The target is a response regulator from Desulfovibrionaceae: MFLGIWLGACQVQHSVLILDDEERICETLEDYLVDMGHHVVSCGDGAAALEALRANNFTLAIVDLRLPGIDGNTFIKQASLLRPELRYIIHTGSLEYASGNVEQELVGGRIMAVLSKPVERMQDFSDILDLIGRAK

The starting binder is a nanobody, numbered sequentially along its chain: QVQLQESGGGLVQPGGSLRLSCAASGSISRFSIMGWYRQAPGKQREPVAISNFGGGPKYAEPVKGRFTISRDNAQNKVYLQMNSLKPEDTAVYYCWLNDPARLGVSWGQGTQVTVSS

Co-folded model of the target and the binder:
Amino acid sequence: MFLGIWLGACQVQHSVLILDDEERICETLEDYLVDMGHHVVSCGDGAAALEALRANNFTLAIVDLRLPGIDGNTFIKQASLLRPELRYIIHTGSLEYASGNVEQELVGGRIMAVLSKPVERMQDFSDILDLIGRAK
Amino acid sequence: QVQLQESGGGLVQPGGSLRLSCAASGSISRFSIMGWYRQAPGKQREPVAISNFGGGPKYAEPVKGRFTISRDNAQNKVYLQMNSLKPEDTAVYYCWLNDPARLGVSWGQGTQVTVSS
């Protein structure tokens, strides 16, 4: 069995930035997505994530909203100026905080999904990434 | 692509109620986000209510406690129950959809709601 690579047709490979200050969430999600064939960089704070965006091209970011320092909403606003094509998945336990920014970003079509912590199935992440990669 | 069709608008007196419906034709993912915007004459389109996967509904401040969004994923429909309607709720109401399976936001053609005595 090939971890992260399916037999048959290749899936679209993403370059993924994870922004979450919970180290275990970053480790678990990174391990899962790397096993599925993606390139992943994890950052524990918004400033580090913005530097990663300047240094690398990512196709999407998985963003927790409640963070020390630069919060996820502020990160998304700044990141969209640096990387206008970047798309986002919000992954957070603070959904009430998401609604204002989610509405604004969804008018622009760049927040592709909102997932509430804890996600019961890691497969939800790969399913969404596959959908994003096949979008026309 | 996905086409959105709103219905349920009309003329109603202040304090009355209306229920808007939006049907999506075509395939949409279970992760899709659906909601309602409105545009009054001479004003910018503004958000009203959002229903997303895995989270509770969210409402714009002027409609909290009066409007309720609900969703039927089996029929690919979203509803907006509007109670205690006020003249300032007069607008064209647009259904919209954002789905990771497609690029860009889909909009319906709109349904007119008029609150007038």

All structures and effects described here come from comparing predicted complexes, and none has been measured.

## Design 1: F31K and L103I

In the starting nanobody, the first reference, F31 in CDR1 lies against target helix residues D124, D127, I128 and L131, while L103 in CDR3 meets target A135 and K136. Given F31K and L103I, the variant is expected to fall far short of the reference in binding. No reliable complex emerges. Putting a charge against two hydrophobic side chains is a plausible cause, although this design does not separate the changes.

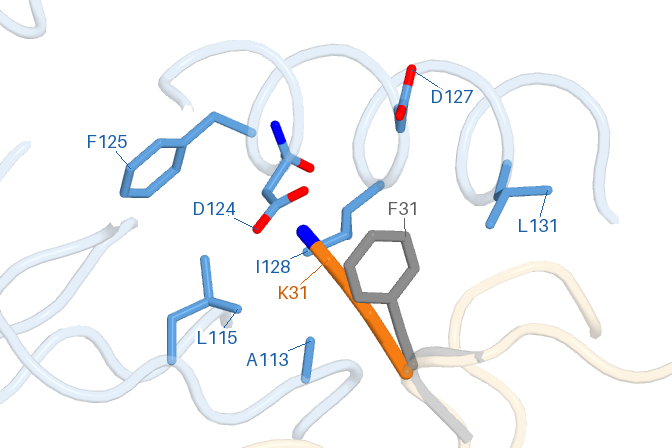
F31K overlaid on the reference pose, with the old side chain gray, the new one orange, and target residues including D124, I128 and L131 blue. Only one of the repeated predictions is pictured each time, with dashes for its possible hydrogen bonds; only those that persist from model to model count as bonds in the text.

## Design 2: R30Q, I33W and P100M

Binder R30 forms salt bridges with target D124 and D127, binder I33 grazes target L106, I111, A113 and V114, and binder P100 nestles among target M112, I128, L131 and I132. The R30Q, I33W and P100M variant is predicted to lose much of its affinity. Its placement is uncertain, and both lost charge pairing and crowding may contribute.

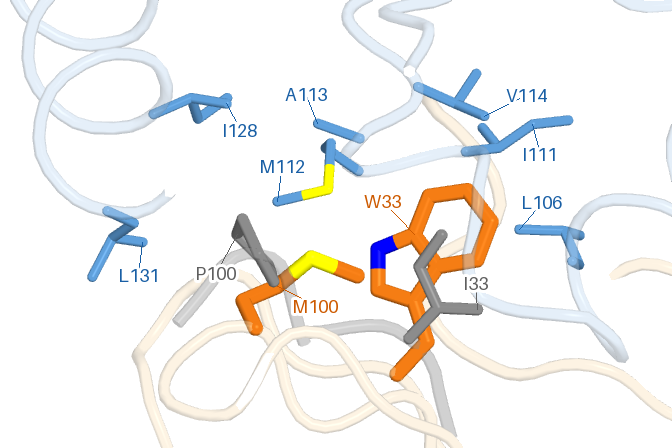
P100M and I33W with target L106, I111, M112, I128 and L131.

## Design 3: I50R and P100A

Binder I50 in CDR2 rests against target E103, and binder P100 adds a backbone hydrogen bond with target I132 to its nonpolar contacts. If I50R and P100A are made, the nanobody is expected to bind about equally well, so the reference stays. R50 gains a salt bridge with target E103 and reaches target L106, whereas A100 retains only target M112 and L131. A gain at one site may offset a loss at the other.

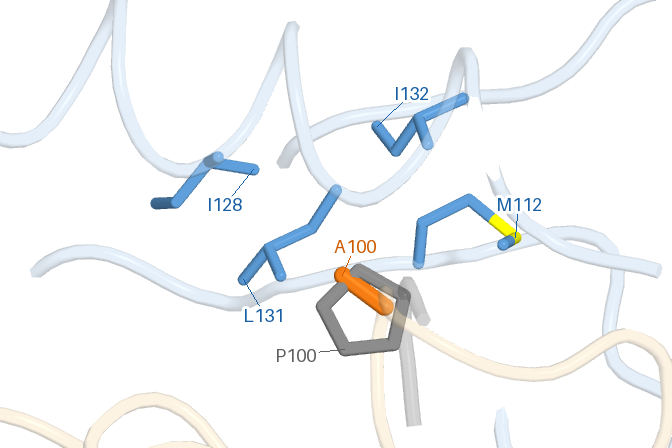
P100A with target M112, I128, L131 and I132.

## Design 4: D99Y and L103F

In CDR3, D99 only brushes target M112, and L103 leans on target A135 and K136. With D99Y and L103F, predicted binding deteriorates sharply against the reference. There is no dependable pose to interpret, but two new rings may be too bulky for this stretch of the loop.

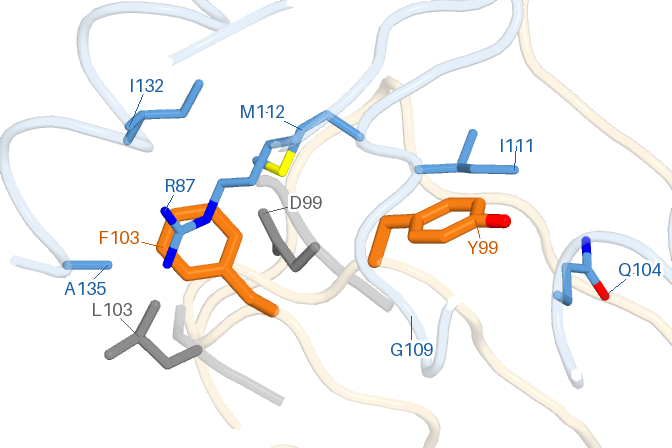
L103F and D99Y with target R87, M112, I132 and A135.

## Design 5: V105F

Binder V105 in CDR3 makes glancing contact with target L106, V107 and G109. Given V105F, the variant is expected to bind less well than the reference. The ring settles against target G108 and G109, so the contacts alone do not explain the loss. Glycines may offer too little surface to repay the cost of fitting a larger group.

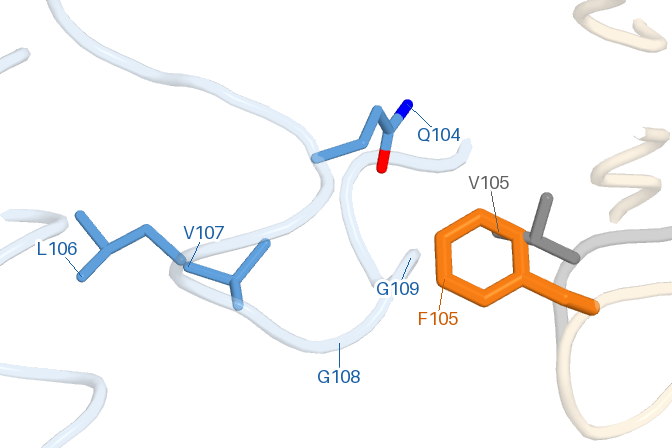
V105F with target L106, V107, G108 and G109.

## Design 6: I50R and A101T

Binder I50 touches target E103, and A101 in CDR3 touches target L131. The I50R and A101T variant is predicted to lose affinity. R50 again pairs with target E103 and T101 stays on target L131, but binder F53 loses contact with target L115. Since I50R was tolerated alongside P100A, the branched threonine is a reasonable suspect, though it is not tested alone.

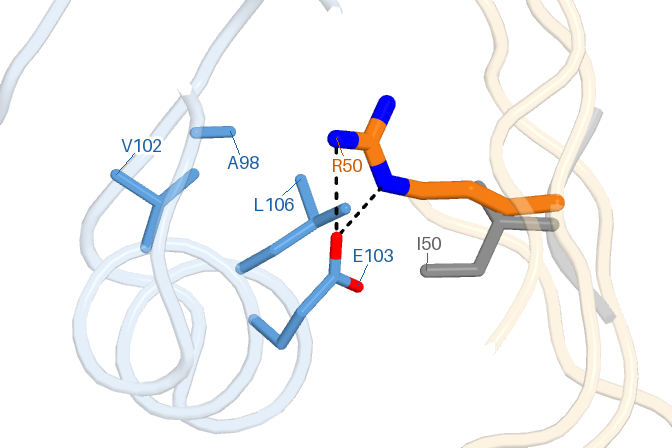
I50R with target A98, V102, E103 and L106.

## Design 7: S29F, R30I and K58F

In CDR1, S29 skims target L131 and R30 pairs with target D124 and D127, while K58 in CDR2 contacts target S99. If S29F, R30I and K58F are made, the nanobody is expected to bind far worse. It finds no convincing position on the target. All three changes make polar sites hydrophobic, and removing the arginine's salt bridges may be part of the cost, as in design 2.

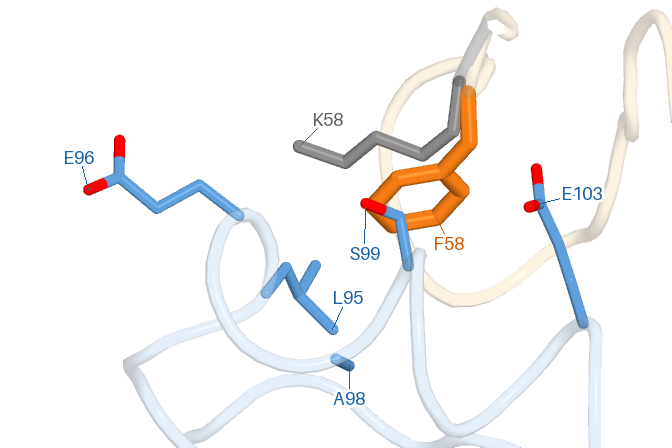
K58F overlaid on the reference pose, with target L95, E96, S99 and E103.

## Design 8: F31E, K58Y and N98A

Binder F31 covers the target helix around I128, binder K58 meets target S99, and N98 in CDR3 hydrogen-bonds to the backbone of target I111. With F31E, K58Y and N98A, modelled binding drops far below the reference. The resulting pose is unreliable. Glutamate would probably be repelled by target D124 and D127, and alanine cannot make a side-chain hydrogen bond, but the individual costs are unknown.

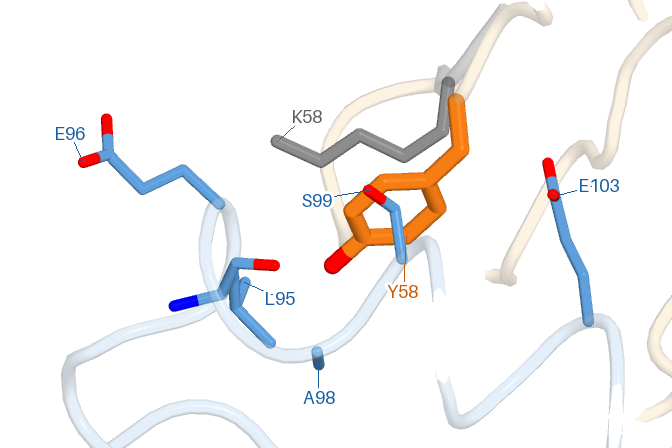
K58Y overlaid on the reference pose, with target L95, E96, S99 and E103.

## Design 9: R102L and L103I

In CDR3, R102 lies just within reach of target M112 and A135, and L103 contacts target A135 and K136. Given R102L and L103I, the variant is expected to surpass the reference in binding, and it becomes the new reference. I103 keeps the same partners and L102 only grazes target A135, so the contacts offer little explanation. Removing a positive charge near target R87 and K136 may help. The tolerance of L103I here also points to F31K as the damaging change in design 1.

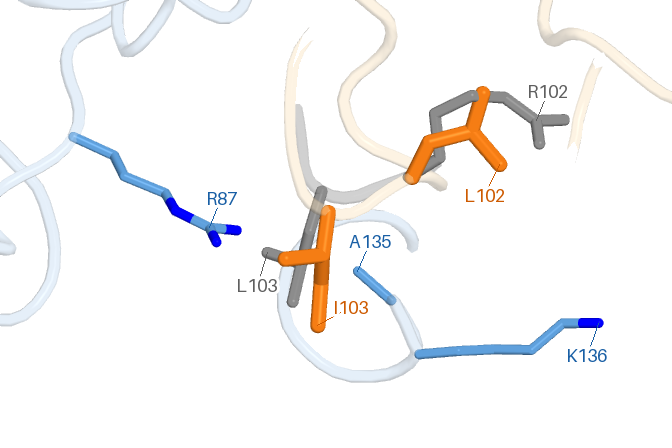
L103I and R102L with target R87, A135 and K136.

## Design 10: N52S, N98Y and D99F

N52 in CDR2 rests on target V114, binder N98 hydrogen-bonds to the target backbone at G109 and I111, and binder D99 brushes target M112. The N52S, N98Y and D99F variant is predicted to suffer a large loss of affinity. No trustworthy pose is available. Tyrosine is unlikely to reproduce the bonds of a compact amide, and adjacent rings may distort CDR3.

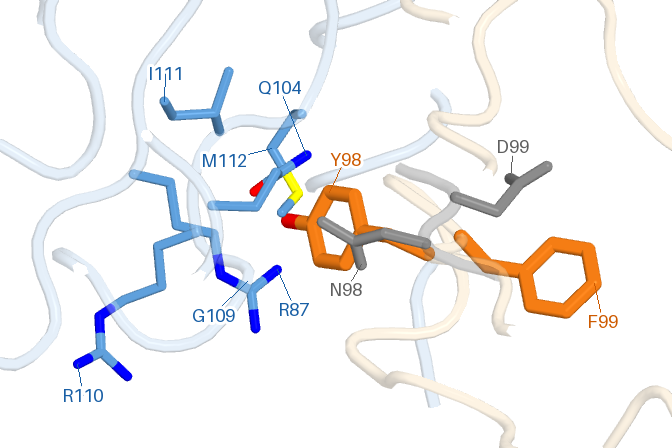
N98Y and D99F overlaid on the reference pose, with target G109, I111 and M112.

## Design 11: N52T

Binder N52 sits against V114 on a target strand. If N52T is made, the nanobody is expected to bind better, and the change is carried forward. T52 keeps that contact, and binder I33 now meets target I111. Binder G54 trades a hydrogen bond to target S116 for a backbone-to-backbone bond with target V114. The branched threonine may help by seating CDR2 more snugly along the strand.

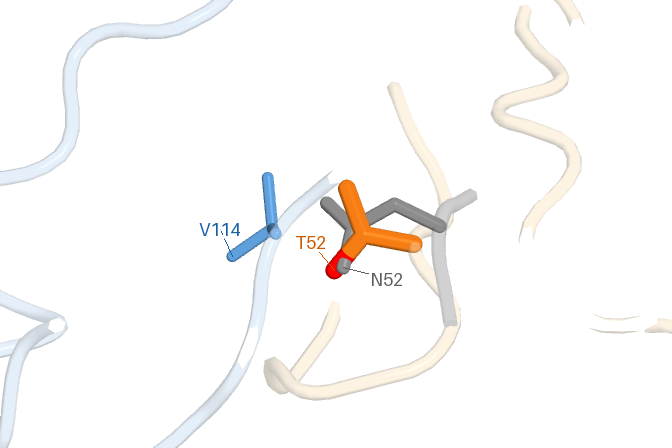
N52T with target V114.

## Design 12: N98H and P100F

Binder N98 bonds to the backbone of target G109 and I111, while binder P100 fits among target M112, I128, L131 and I132. With N98H and P100F, predicted binding deteriorates severely against the reference. The complex is no longer well defined, perhaps because neither closely fitted site has room for an aromatic ring.

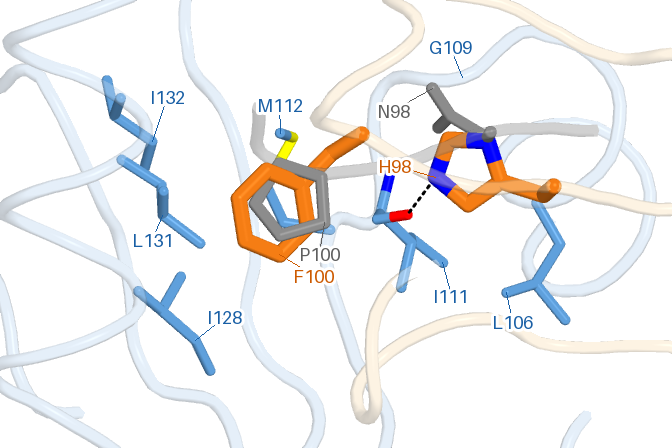
P100F and N98H with target G109, I111, M112, I128 and L131.

## Design 13: F53Y, G55L and I103L

In CDR2, F53 contacts target L115 and G55 scarcely reaches target L95 and V114, while I103 in CDR3 meets target A135 and K136. Given F53Y, G55L and I103L, the variant is expected to bind more strongly than the reference, which it replaces. Y53 keeps target L115 and adds a hydrogen bond to target D124. L55 spreads across target T92, S94, L95, V114 and S116, and binder K58 gains a salt bridge with target E96. The restored L103 has unchanged partners, which suggests that the gain arises in CDR2, although no change is isolated.

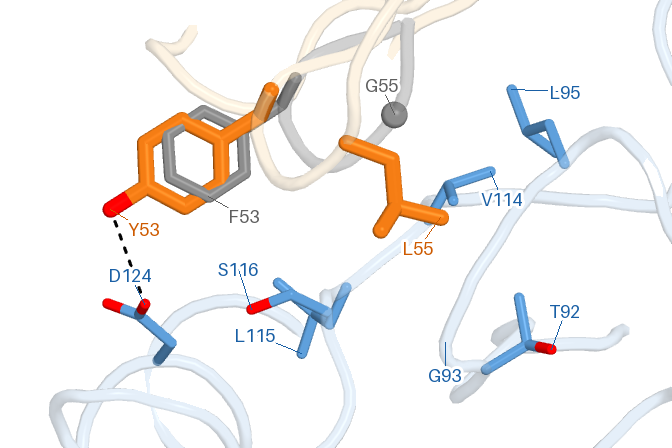
G55L and F53Y with target T92, L95, V114, L115, S116 and D124.

## Design 14: L102F

Binder L102 has only marginal contact with target M112 and A135. The L102F variant is predicted to keep roughly the affinity of the reference, and it is not adopted. The ring merely brushes target A135, as might be expected at a position on the rim of the interface.

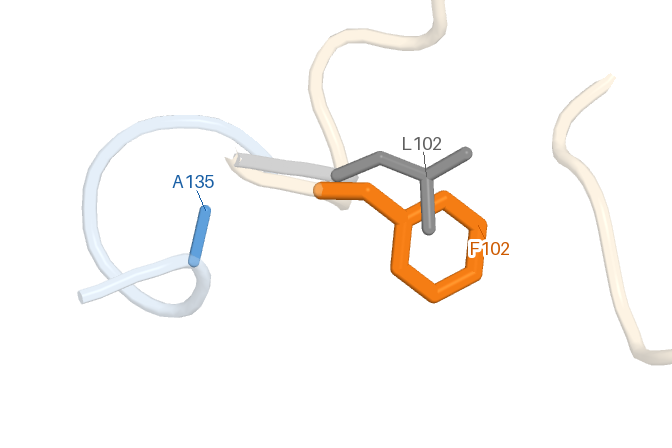
L102F with target A135.

## Design 15: G56F and P57S

In CDR2, G56 lightly touches target L95, and P57 skims target E96. If G56F and P57S are made, the nanobody is expected to bind worse. F56 reaches target S94, L95, V114 and S116, while S57 makes no lasting contact. Binder Y53 loses target L115 and its hydrogen bond to target D124, and binder I33 loses target I111. The ring may compete for surface already served by binder L55, or replacing glycine and proline may reshape the loop.

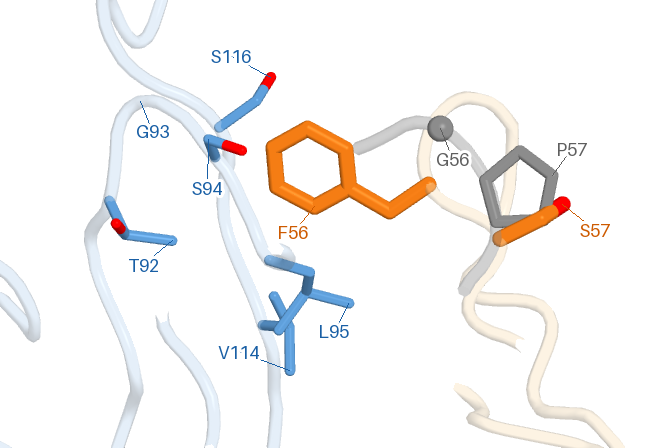
G56F and P57S with target S94, L95, V114 and S116.

## Design 16: S29R, L55V and D99E

Binder L55 covers the target patch around L95 and V114, while binder S29 and D99 graze target L131 and M112, respectively. With S29R, L55V and D99E, computed binding falls far below the reference. V55 keeps target V114 and S116 and gains target Y97, but loses target T92, S94 and L95. R29 lies on target L131, and E99 hardly engages. Binder R30 loses its salt bridge to target D127, and binder F31 leaves target L115 and D124. The shorter valine and a shifted CDR1 may both contribute.

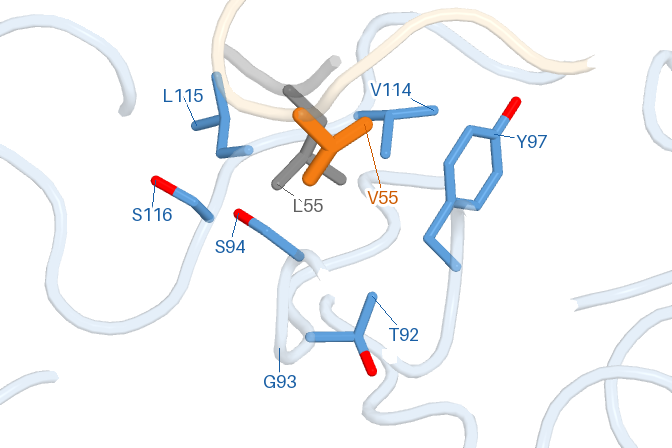
L55V with target T92, S94, Y97, V114 and S116.

## Design 17: P100L

In the reference, binder P100 contacts target M112, I128 and L131. Given P100L, the variant is expected to fall short of the reference in binding. Although larger, leucine loses target I128, and binder L55 slips away from target T92. The compact shape of proline appears to matter more than added hydrophobic bulk.

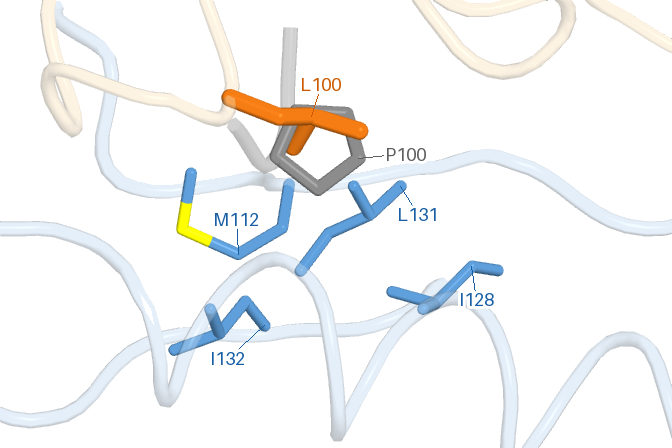
P100L with target M112, I128, L131 and I132.

## Design 18: K58Q and P100I

Binder K58 forms salt bridges with target E96 and E103 and a hydrogen bond to the backbone of target A98, while binder P100 occupies its hydrophobic patch. The K58Q and P100I variant is predicted to lose affinity. Q58 touches target L95 and Y97 without those polar bonds, and binder K64 loses its own salt bridge to target E96. I100 contacts target M112, I128, L131 and I132, so lost charge pairing is the more visible explanation, though removing proline may also cost something.

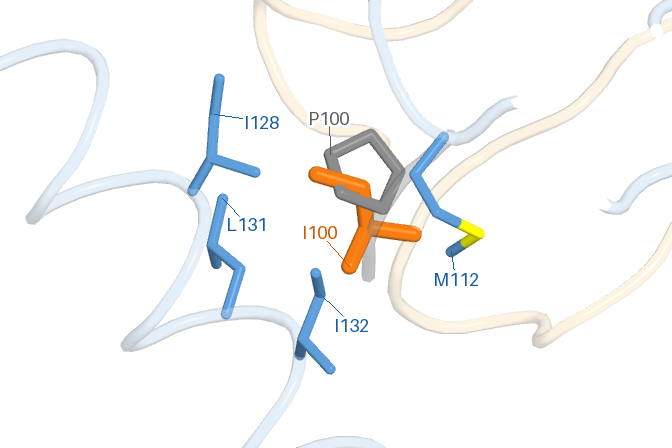
P100I with target M112, I128, L131 and I132.

## What the target favors

The best design overall is design 13, which is predicted to bind far better than the start and differs from it by N52T, F53Y, G55L and R102L: QVQLQESGGGLVQPGGSLRLSCAASGSISRFSIMGWYRQAPGKQREPVAISTYGLGPKYAEPVKGRFTISRDNAQNKVYLQMNSLKPEDTAVYYCWLNDPALLGVSWGQGTQVTVSS

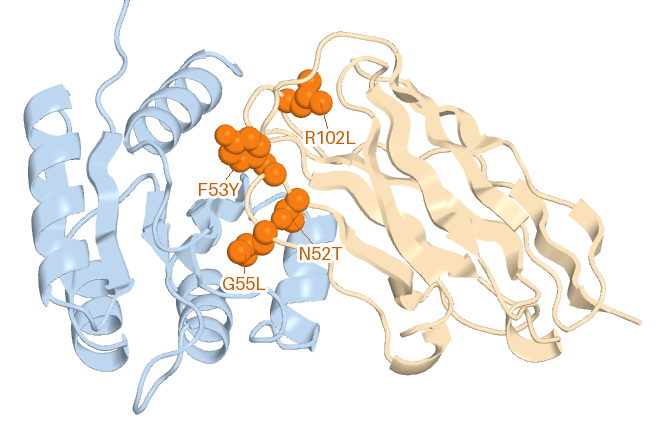
The whole final complex, with the target pale blue, the binder pale orange, and side chains that differ from the start as orange spheres.

The predictions favor a binder that matches both the acidic and the hydrophobic parts of this surface. In CDR1, R30 pairs with target D124 and D127, and aromatic F31 covers target I128 and L131. In CDR2, they favor a small branched T52 on target V114, Y53 with a hydroxyl for target D124, and L55 long enough to span target T92, L95 and V114. A positive K58 complements target E96 and E103.

In CDR3, the favored residues are the amide N98 for the target backbone at G109 and I111, and compact P100 among target M112, I128 and L131. Binder W96 and framework Y37 and W107 surround target V107. Binder position 103 accepts leucine or isoleucine, and position 102 leucine or phenylalanine.

The predictions disfavor longer side chains at binder position 100 and phenylalanine at 105. On the weaker evidence of combined changes, they also argue against a charge at binder position 31, the loss of positive charge at 30 or 58, any replacement tried at 98, and rings at 33, 56 or 99. Extra contact appears to help when it leaves the existing hydrogen bonds and salt bridges largely intact.